# Shaping an antibody against the OCT domain of Obg

Our target is the OCT domain of the GTPase Obg from Pseudothermotoga lettingae.

Target sequence: TKIEERFDFEIKKTQDGFEICGEQIDKWLSRYSLEQKDALERFLDTLERNGLSEKLKQMGAHDGDTVWIGQYSFEYKE

Starting antibody Fv, numbered sequentially along each chain: VH: QVQLVQSGAEVKKPGASVKVSCKASGYTSSSYAINWMRQAPGQGLEWMGWIYASSGATTYADKFQGRVTFTLDTSISTAYMELSRLRSDDTAVYYCARIRRSPYGGVFDYWGQGTLVTVSS VL: DVVMTQSPLSLPVTLGQPASISCRSSQSLVTEKGNNYLHWYLQKPGQSPQLLIYLVSKRASGVPDRFSGSGSGTDFTLKISRVEAEDVGVYYCMQDRFLPYTFGQGTKLEIK

The predicted pose of the binder on its target:
Amino acid sequence: TKIEERFDFEIKKTQDGFEICGEQIDKWLSRYSLEQKDALERFLDTLERNGLSEKLKQMGAHDGDTVWIGQYSFEYKE
Amino acid sequence: QVQLVQSGAEVKKPGASVKVSCKASGYTSSSYAINWMRQAPGQGLEWMGWIYASSGATTYADKFQGRVTFTLDTSISTAYMELSRLRSDDTAVYYCARIRRSPYGGVFDYWGQGTLVTVSS
Amino acid sequence: DVVMTQSPLSLPVTLGQPASISCRSSQSLVTEKGNNYLHWYLQKPGQSPQLLIYLVSKRASGVPDRFSGSGSGTDFTLKISRVEAEDVGVYYCMQDRFLPYTFGQGTKLEIK
Repeated sequence: TKIEERFDFEIKKTQDGFEICGEQIDKWLSRYSLEQKDALERFLDTLERNGLSEKLKQMGAHDGDTVWIGQYSFEYKE
Repeated sequence: QVQLVQSGAEVKKPGASVKVSCKASGYTSSSYAINWMRQAPGQGLEWMGWIYASSGATTYADKFQGRVTFTLDTSISTAYMELSRLRSDDTAVYYCARIRRSPYGGVFDYWGQGTLVTVSS
Repeated sequence: DVVMTQSPLSLPVTLGQPASISCRSSQSLVTEKGNNYLHWYLQKPGQSPQLLIYLVSKRASGVPDRFSGSGSGTDFTLKISRVEAEDVGVYYCMQDRFLPYTFGQGTKLEIK
């Protein structure tokens, strides 16, 4: 039986879109080289498995809205 | 509303060092990287590296490793770039730029006005 | 380092006519997820560079829709459907998939 570590995060709605934040997010941003875009994309997959898109939809996100994590952004897609 | 204001032009002799400041206003630094670029006269842009505001962690382009140092003074929202052992081909306009809100794909949406550093014998 | 090669380097254009700038990278800029980390900047005379297009085709805030970008992998194009006087300056492509981040040589657009 596999045990997956839960990854907690919060989302704030801003003038420029949505911002992903939280203690685990801050730790990732302070230690990792997310300037390596392949690593950033794998990190976003982790957030998705922990409900990112569901939370964004609940907060009113639409196709094309910008989602921020620290200095990085991506486009929300259904 | 975010502005990046850089220190004024400098004239230096070969072998000296220069320290350029980049003060952010209208914004409080937390989870940002300050990038440094330069542009030699009549030439294109060259990325020098970055410093994370929250941790002070730095990444330097290999070309500048060992000659450049990035630092922060978060109490006055100011980043610094110091380039040592200057030579004439370091003559350039030096820019700071903030990554936030653009960097997932478009890296720099706030740029300082540029600081001309002239290295002459 | 990833080499970014722009063509042409000098682009005189008649006002109101279209313009096209090519950018080729020495390594693929597309990730497994399909994102292409290629961006375009404009440096107007006497100004700092400004973001124009990000992720190949997305316009930065305030950028007119006469600017469009296309391409994938190693070959990218910036198009201006109708050049206006305010479009003069030097256009740079830039990649941030790999460190160090690298820029093309620039394409100087002038009204002839």

Every structure and outcome here reflects how a prediction model sees the interface, and none comes from an experiment.

## The heavy-chain loops

We begin with H:S30T and H:S31N in CDR-H1 (H: and L: mark the antibody's heavy and light chains; target residues have no prefix). Predicted binding is about unchanged. The serines make little contact, whereas both replacements hydrogen-bond to D16, and H:N31 also rests against W68. The pose shifts, though, and H:W50 leaves Q71, so gains may offset losses. The starting design remains our template, the best design so far and the one we mutate next.

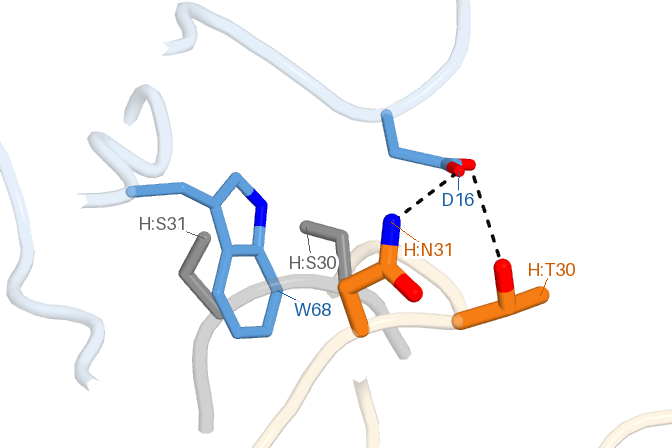
H:S30T and H:S31N near D16 and W68, with the old binder laid onto the new pose, old side chains gray, new ones orange and target residues blue. Each close-up shows one of several predicted models, with close polar atoms joined by dashes; the discussion ignores those that don't recur across predictions.

In CDR-H3, H:I99K with H:S102G probably impairs predicted binding. The original residues only graze Q71 and S73, respectively, and the variant cannot be placed reliably, so the contacts offer no explanation.

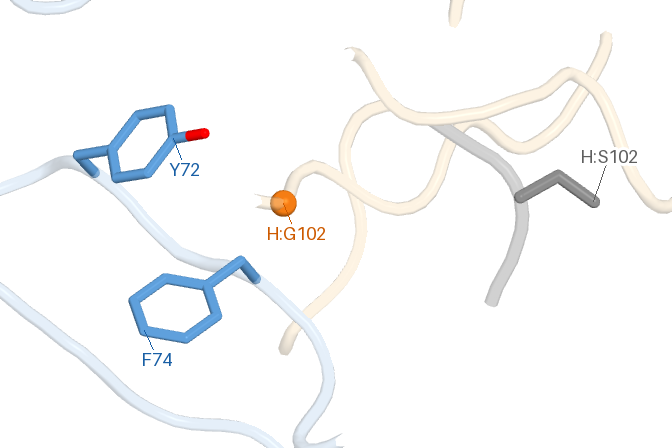
H:S102G near Y72 and F74, with the old binder overlaid on the new pose.

Pair H:S102G with L:F98Y in CDR-L3, and predicted binding stays level. In a shifted pose, the glycine forms a backbone-to-backbone hydrogen bond with S73, on a target strand. Neither aromatic residue at L:98 holds a steady contact, and L:Y37 loses its packing against E41.

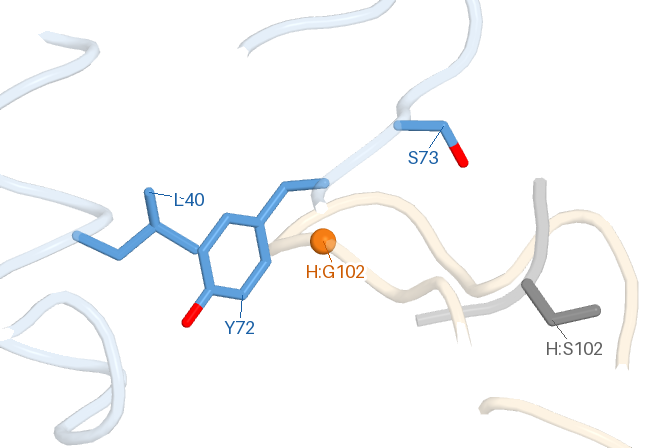
H:S102G with L40, Y72 and S73, the old binder superimposed on the new pose.

H:I99R with H:Y104L also makes little difference to predicted binding. The arginine hydrogen-bonds to Q71 but brings its positive charge close to K37. At H:104, the tyrosine's packing against L44 and F74 gives way to a backbone hydrogen bond with S73 as the pose shifts. Repulsion and lost packing may cancel the new bonds.

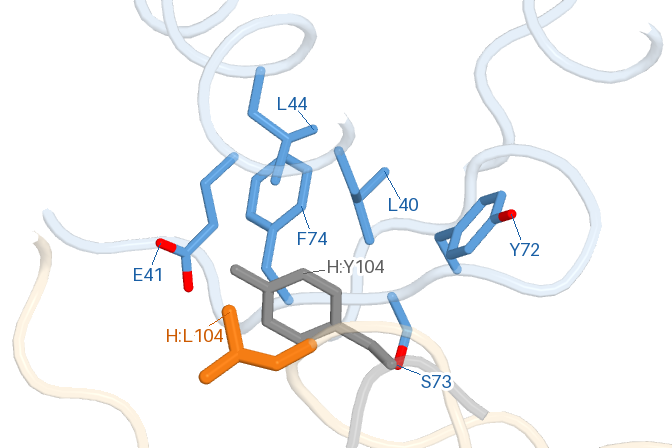
H:Y104L among L40, L44, S73 and F74.

## CDR-L3 and CDR-H3

Now take L:K58H and L:R97K, which give a comparable predicted binder. Position L:58, in CDR-L2, has no stable contact either way. In CDR-L3, L:R97 forms a salt bridge with D38, while the lysine merely brushes E35 and K37. The pose moves and H:Y27 meets T14 and Q15, perhaps compensating for the lost bridge.

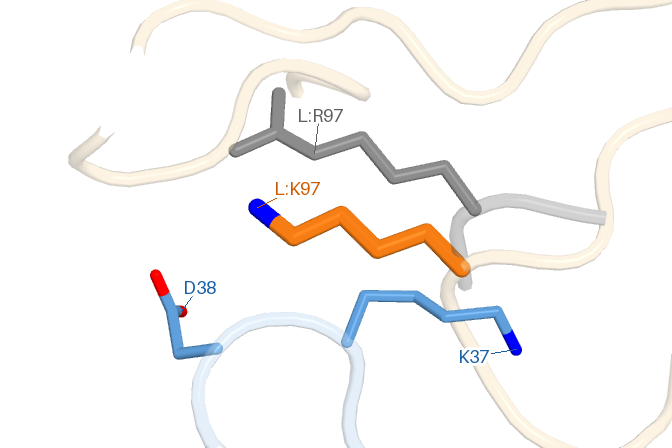
L:R97K beside K37 and D38.

With H:I99M and H:S102G, predicted binding again holds steady. Methionine, like isoleucine, hardly reaches the target. The glycine backbone hydrogen-bonds to Y72 and S73, and CDR-H1 engages D16, but L:Y37 stops packing against E41 in the shifted pose. Extra hydrogen bonds need not add up to a gain, and we keep the starting template.

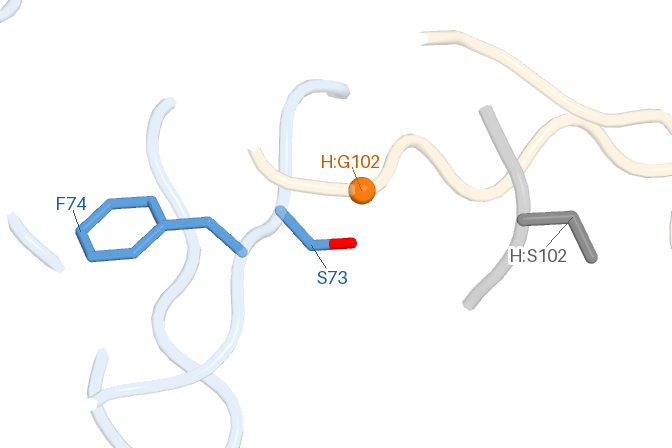
H:S102G beside S73 and F74, with the old binder laid onto the new pose.

## CDR-L1 and the target helix

L:K33N together with L:N35R is predicted to impair binding. In the template, L:K33 lies against E41 and forms a salt bridge with D45, while L:N35 hydrogen-bonds to E41. The variant has no dependable pose. Its net charge is the same, which suggests that this acidic helix face is sensitive to exactly where the charge and hydrogen-bond donors sit.

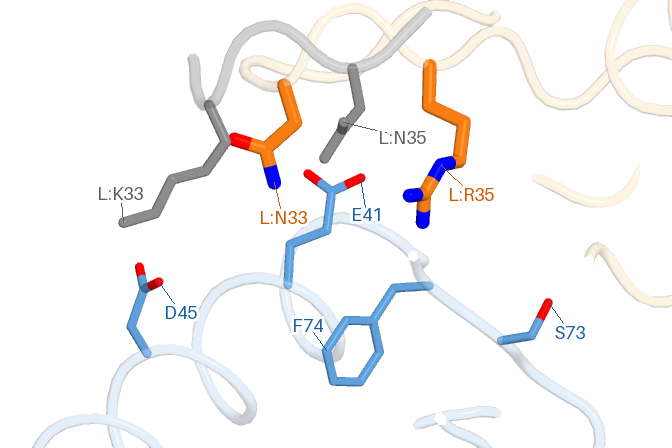
L:K33N and L:N35R with E41, D45, S73 and F74.

Combining H:S102I with L:Y37Q gives a poorer predicted binder. L:Y37 packs against K37 and E41 and hydrogen-bonds to E41, while H:S102 only skims S73. Glutamine may fail to replace the ring's reach and packing, or isoleucine may crowd the strand. Without a reliable pose or separate mutations, we cannot tell which.

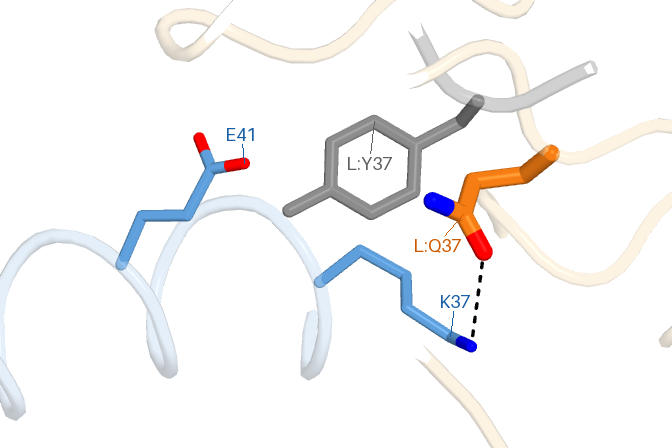
L:Y37Q beside K37 and E41.

## Around the target strand

Next come H:W50N in CDR-H2 and L:Y54S in the framework, and predicted binding is much the same. The tryptophan rests on Q71, whereas the asparagine scarcely meets E35; L:54 has no steady contact before or after. The antibody adopts a different pose, so this says little about the tryptophan's worth in the original one.

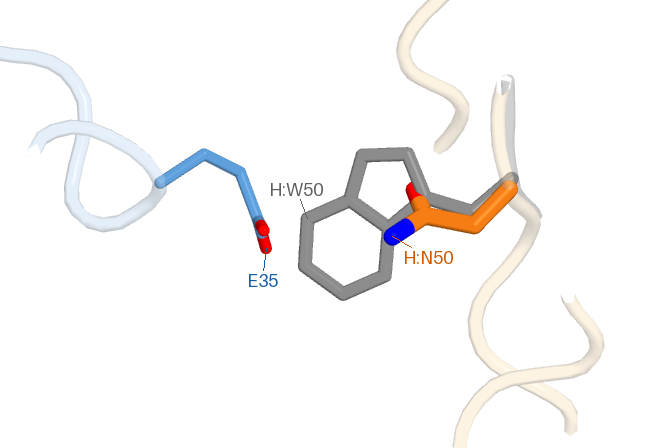
H:W50N near E35, with the old binder overlaid on the new pose.

H:P103T with H:Y104L is predicted to improve binding. The leucine keeps the tyrosine's contacts with L44 and F74, adds L40, and makes a backbone hydrogen bond to S73. The backbone of H:S102 bonds to S73 as well. H:T103 touches little, but replacing proline may let the loop settle along the strand. Recall that H:Y104L brought no gain alongside H:I99R, so the credit goes to the pair. This variant becomes the template.

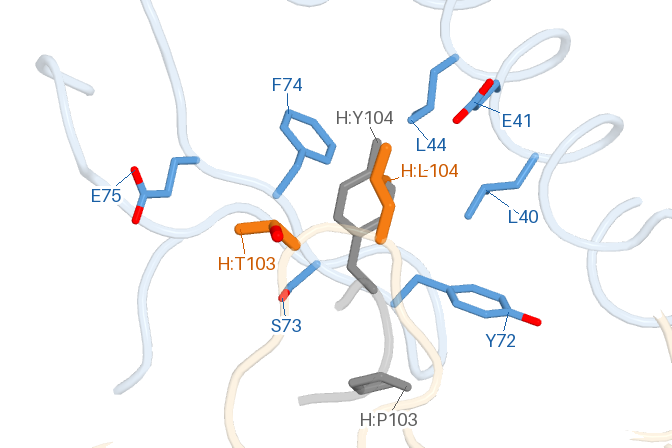
H:P103T and H:Y104L with L40, L44, S73 and F74.

## CDR-L3 and the neighboring heavy-chain loops

On that template, H:R100I and L:L99N leave predicted binding about where it was. The isoleucine packs against W68, which the arginine only grazed. L:L99 had packed against Y32 and Q36 and bonded to the backbone of L34; the asparagine bonds to the backbone of S33 instead. As the pose shifts, H:L104 loses S73 and F74, possibly offsetting the new contacts.

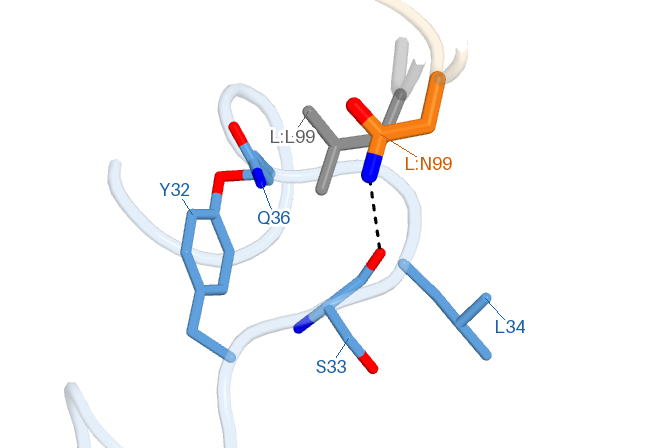
L:L99N beside Y32, S33, L34 and Q36.

Put H:Y52S together with L:L99H, and we have a better predicted binder. The serine gives up the tyrosine's packing against L29, G70 and Q71. The histidine, with its polar ring, both packs against Q36 and hydrogen-bonds to it. Elsewhere, H:R101 gains T66 and W68, although H:L104 loses its bond to S73. A smaller H:52 may let the loops reseat, but neither mutation is tested alone. We carry both forward.

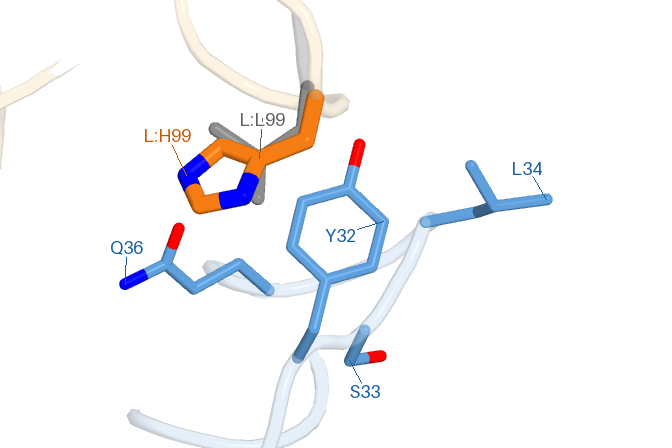
L:L99H with Y32, S33, L34 and Q36.

L:F98R with L:H99D is predicted to impair binding slightly. The arginine keeps the phenylalanine's contact with E35, and both new residues bond to that glutamate's backbone. However, the histidine's hydrogen bond to Q36 goes, as does that of H:R101 to T66. Those losses, or an aspartate placed beside acidic E35, may account for the small cost.

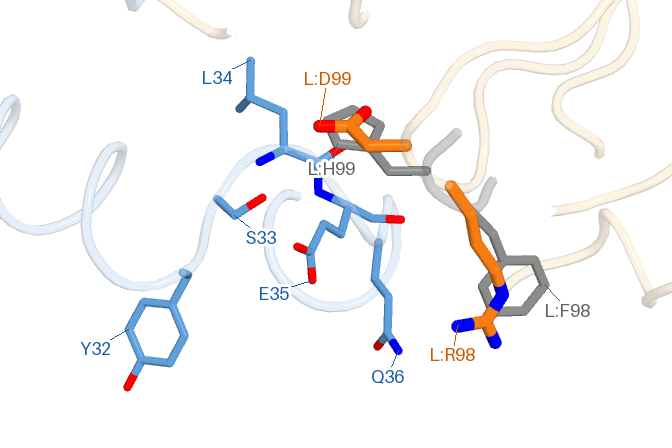
L:F98R and L:H99D along the target stretch from Y32 to Q36.

The pair H:S54N and L:P100L improves predicted binding. Direct contacts do not explain it: neither original residue engages the target steadily, the asparagine only brushes E19, W68 and G70, and the leucine finds no steady partner. The effect may be indirect. H:L104 regains its backbone bond to S73, L:T31 packs against K37, and the backbone of L:E32 bonds to D38, while L:D96 loses a backbone bond to K37. Both mutations join the template.

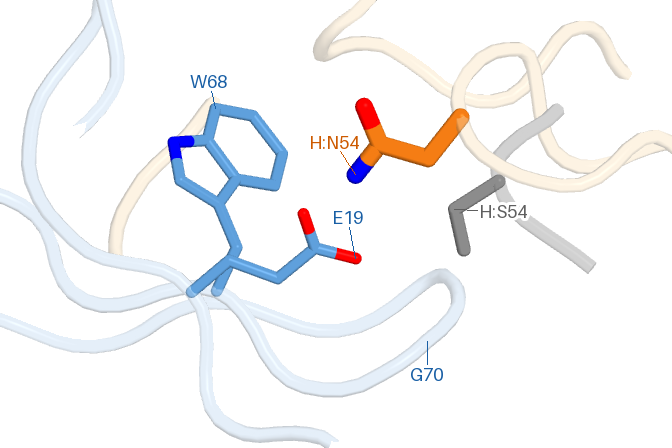
H:S54N near E19, W68 and G70.

## CDR-H1 and its partner loops

H:S31N with L:R97L yields a far poorer predicted binder. In this template, H:S31 hydrogen-bonds to D16 and packs against D16 and W68, while L:R97 bonds to the backbone of K37 and forms a salt bridge with D38. No trustworthy pose emerges for the variant. Lysine was tolerated at L:97 in an earlier template without that bridge, so the trouble may be replacing a positive residue with a hydrophobic one beside acidic groups.

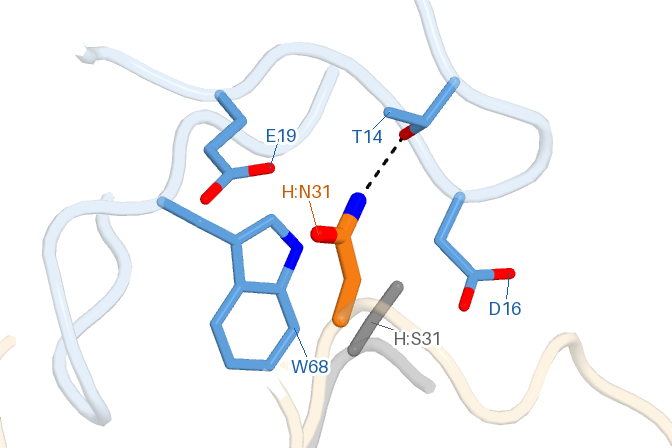
H:S31N with T14, D16, E19 and W68.

When H:S31N accompanies H:S52Y, which restores the original tyrosine, predicted binding is impaired. The asparagine engages E19 and the backbone of I20 in place of D16 and W68. The tyrosine reaches D26, L29 and G70, where serine hardly touched G70. Meanwhile H:Y32, H:W50 and H:R101 lose their packing against W68, Q71 and T66, respectively. The new contacts seem to displace a more favorable arrangement.

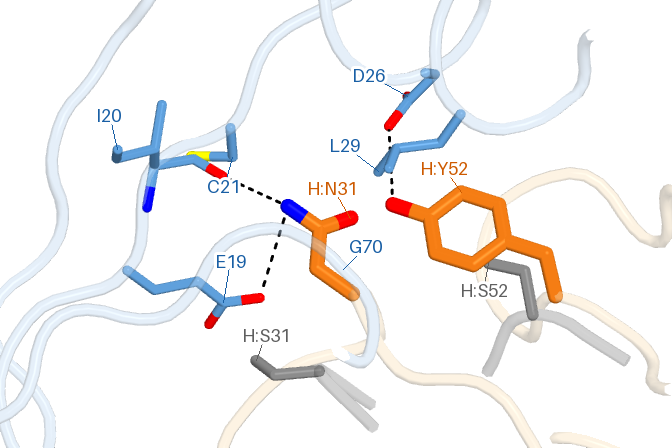
H:S31N and H:S52Y with E19, I20, D26, L29 and G70, the old binder laid onto the new pose.

H:S31N with H:S102G is about neutral for predicted binding, so the template stays. The asparagine keeps W68 and trades the hydrogen bond to D16 for one to E19. The glycine keeps the backbone bond to S73 but loses the serine's packing against F74 and E75. Since H:S31N is tolerated here, suspicion for the previous two setbacks falls on L:R97L and H:S52Y, though neither is isolated.

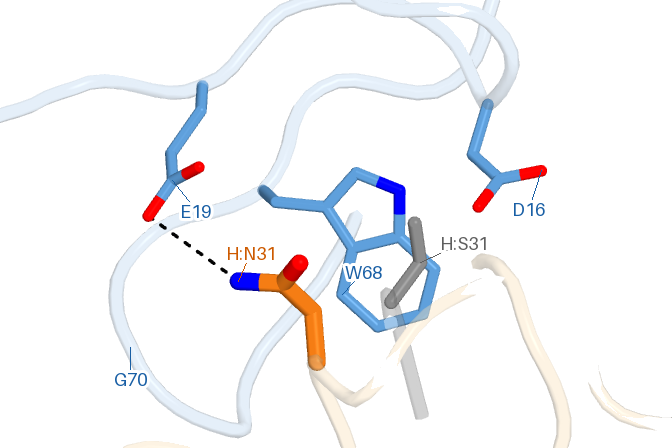
H:S31N near D16, E19, W68 and G70.

## The whole interface

The best design carries H:Y52S, H:S54N, H:P103T, H:Y104L, L:L99H and L:P100L. It is a far better predicted binder than the start, with an interface modelled at moderate confidence.

Its sequence: VH: QVQLVQSGAEVKKPGASVKVSCKASGYTSSSYAINWMRQAPGQGLEWMGWISANSGATTYADKFQGRVTFTLDTSISTAYMELSRLRSDDTAVYYCARIRRSTLGGVFDYWGQGTLVTVSS VL: DVVMTQSPLSLPVTLGQPASISCRSSQSLVTEKGNNYLHWYLQKPGQSPQLLIYLVSKRASGVPDRFSGSGSGTDFTLKISRVEAEDVGVYYCMQDRFHLYTFGQGTKLEIK

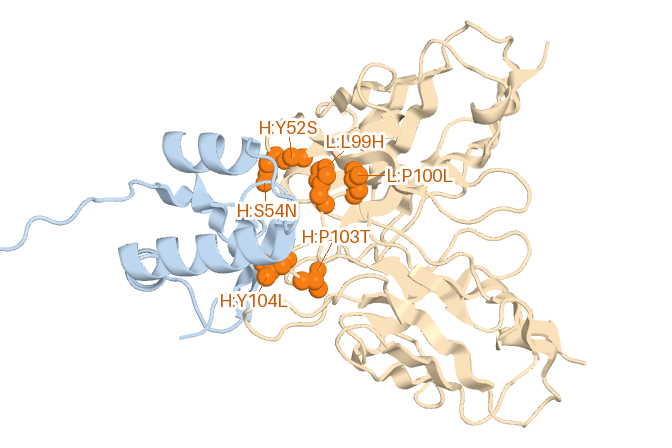
The final complex, with the target pale blue, the binder pale orange and side chains that differ from the start as orange spheres.

So what does this target want? Along its helix, the predictions favor well-placed complementary charges: L:D96 opposite K37, L:R97 opposite D38, L:E32 opposite R42 and L:K33 opposite D45. The polar side chains of L:T31, L:N35 and L:Y37 supply hydrogen bonds to E41.

Between helix and strand, they favor a hydrophobic leucine at H:104 against L40, L44 and F74, paired with threonine at H:103, in a loop whose backbone hydrogen-bonds to S73. Nearby, H:S31, H:Y32 and H:R101 gather around W68, H:S31 offers a hydrogen bond to D16, and H:A33 and H:W50 pack against Q71. A small serine at H:52 is favored together with histidine at L:99, whose ring lies against Y32 and L34 in the final model.

The predictions disfavor variants that rearrange the CDR-L1 partners of E41 and D45, put leucine at L:97 or aspartate at L:99, or return bulk to H:52. Each of those changes came with a second mutation, so each warning is an inference. Above all, the predictions favor new contacts that leave the helix and strand engaged together.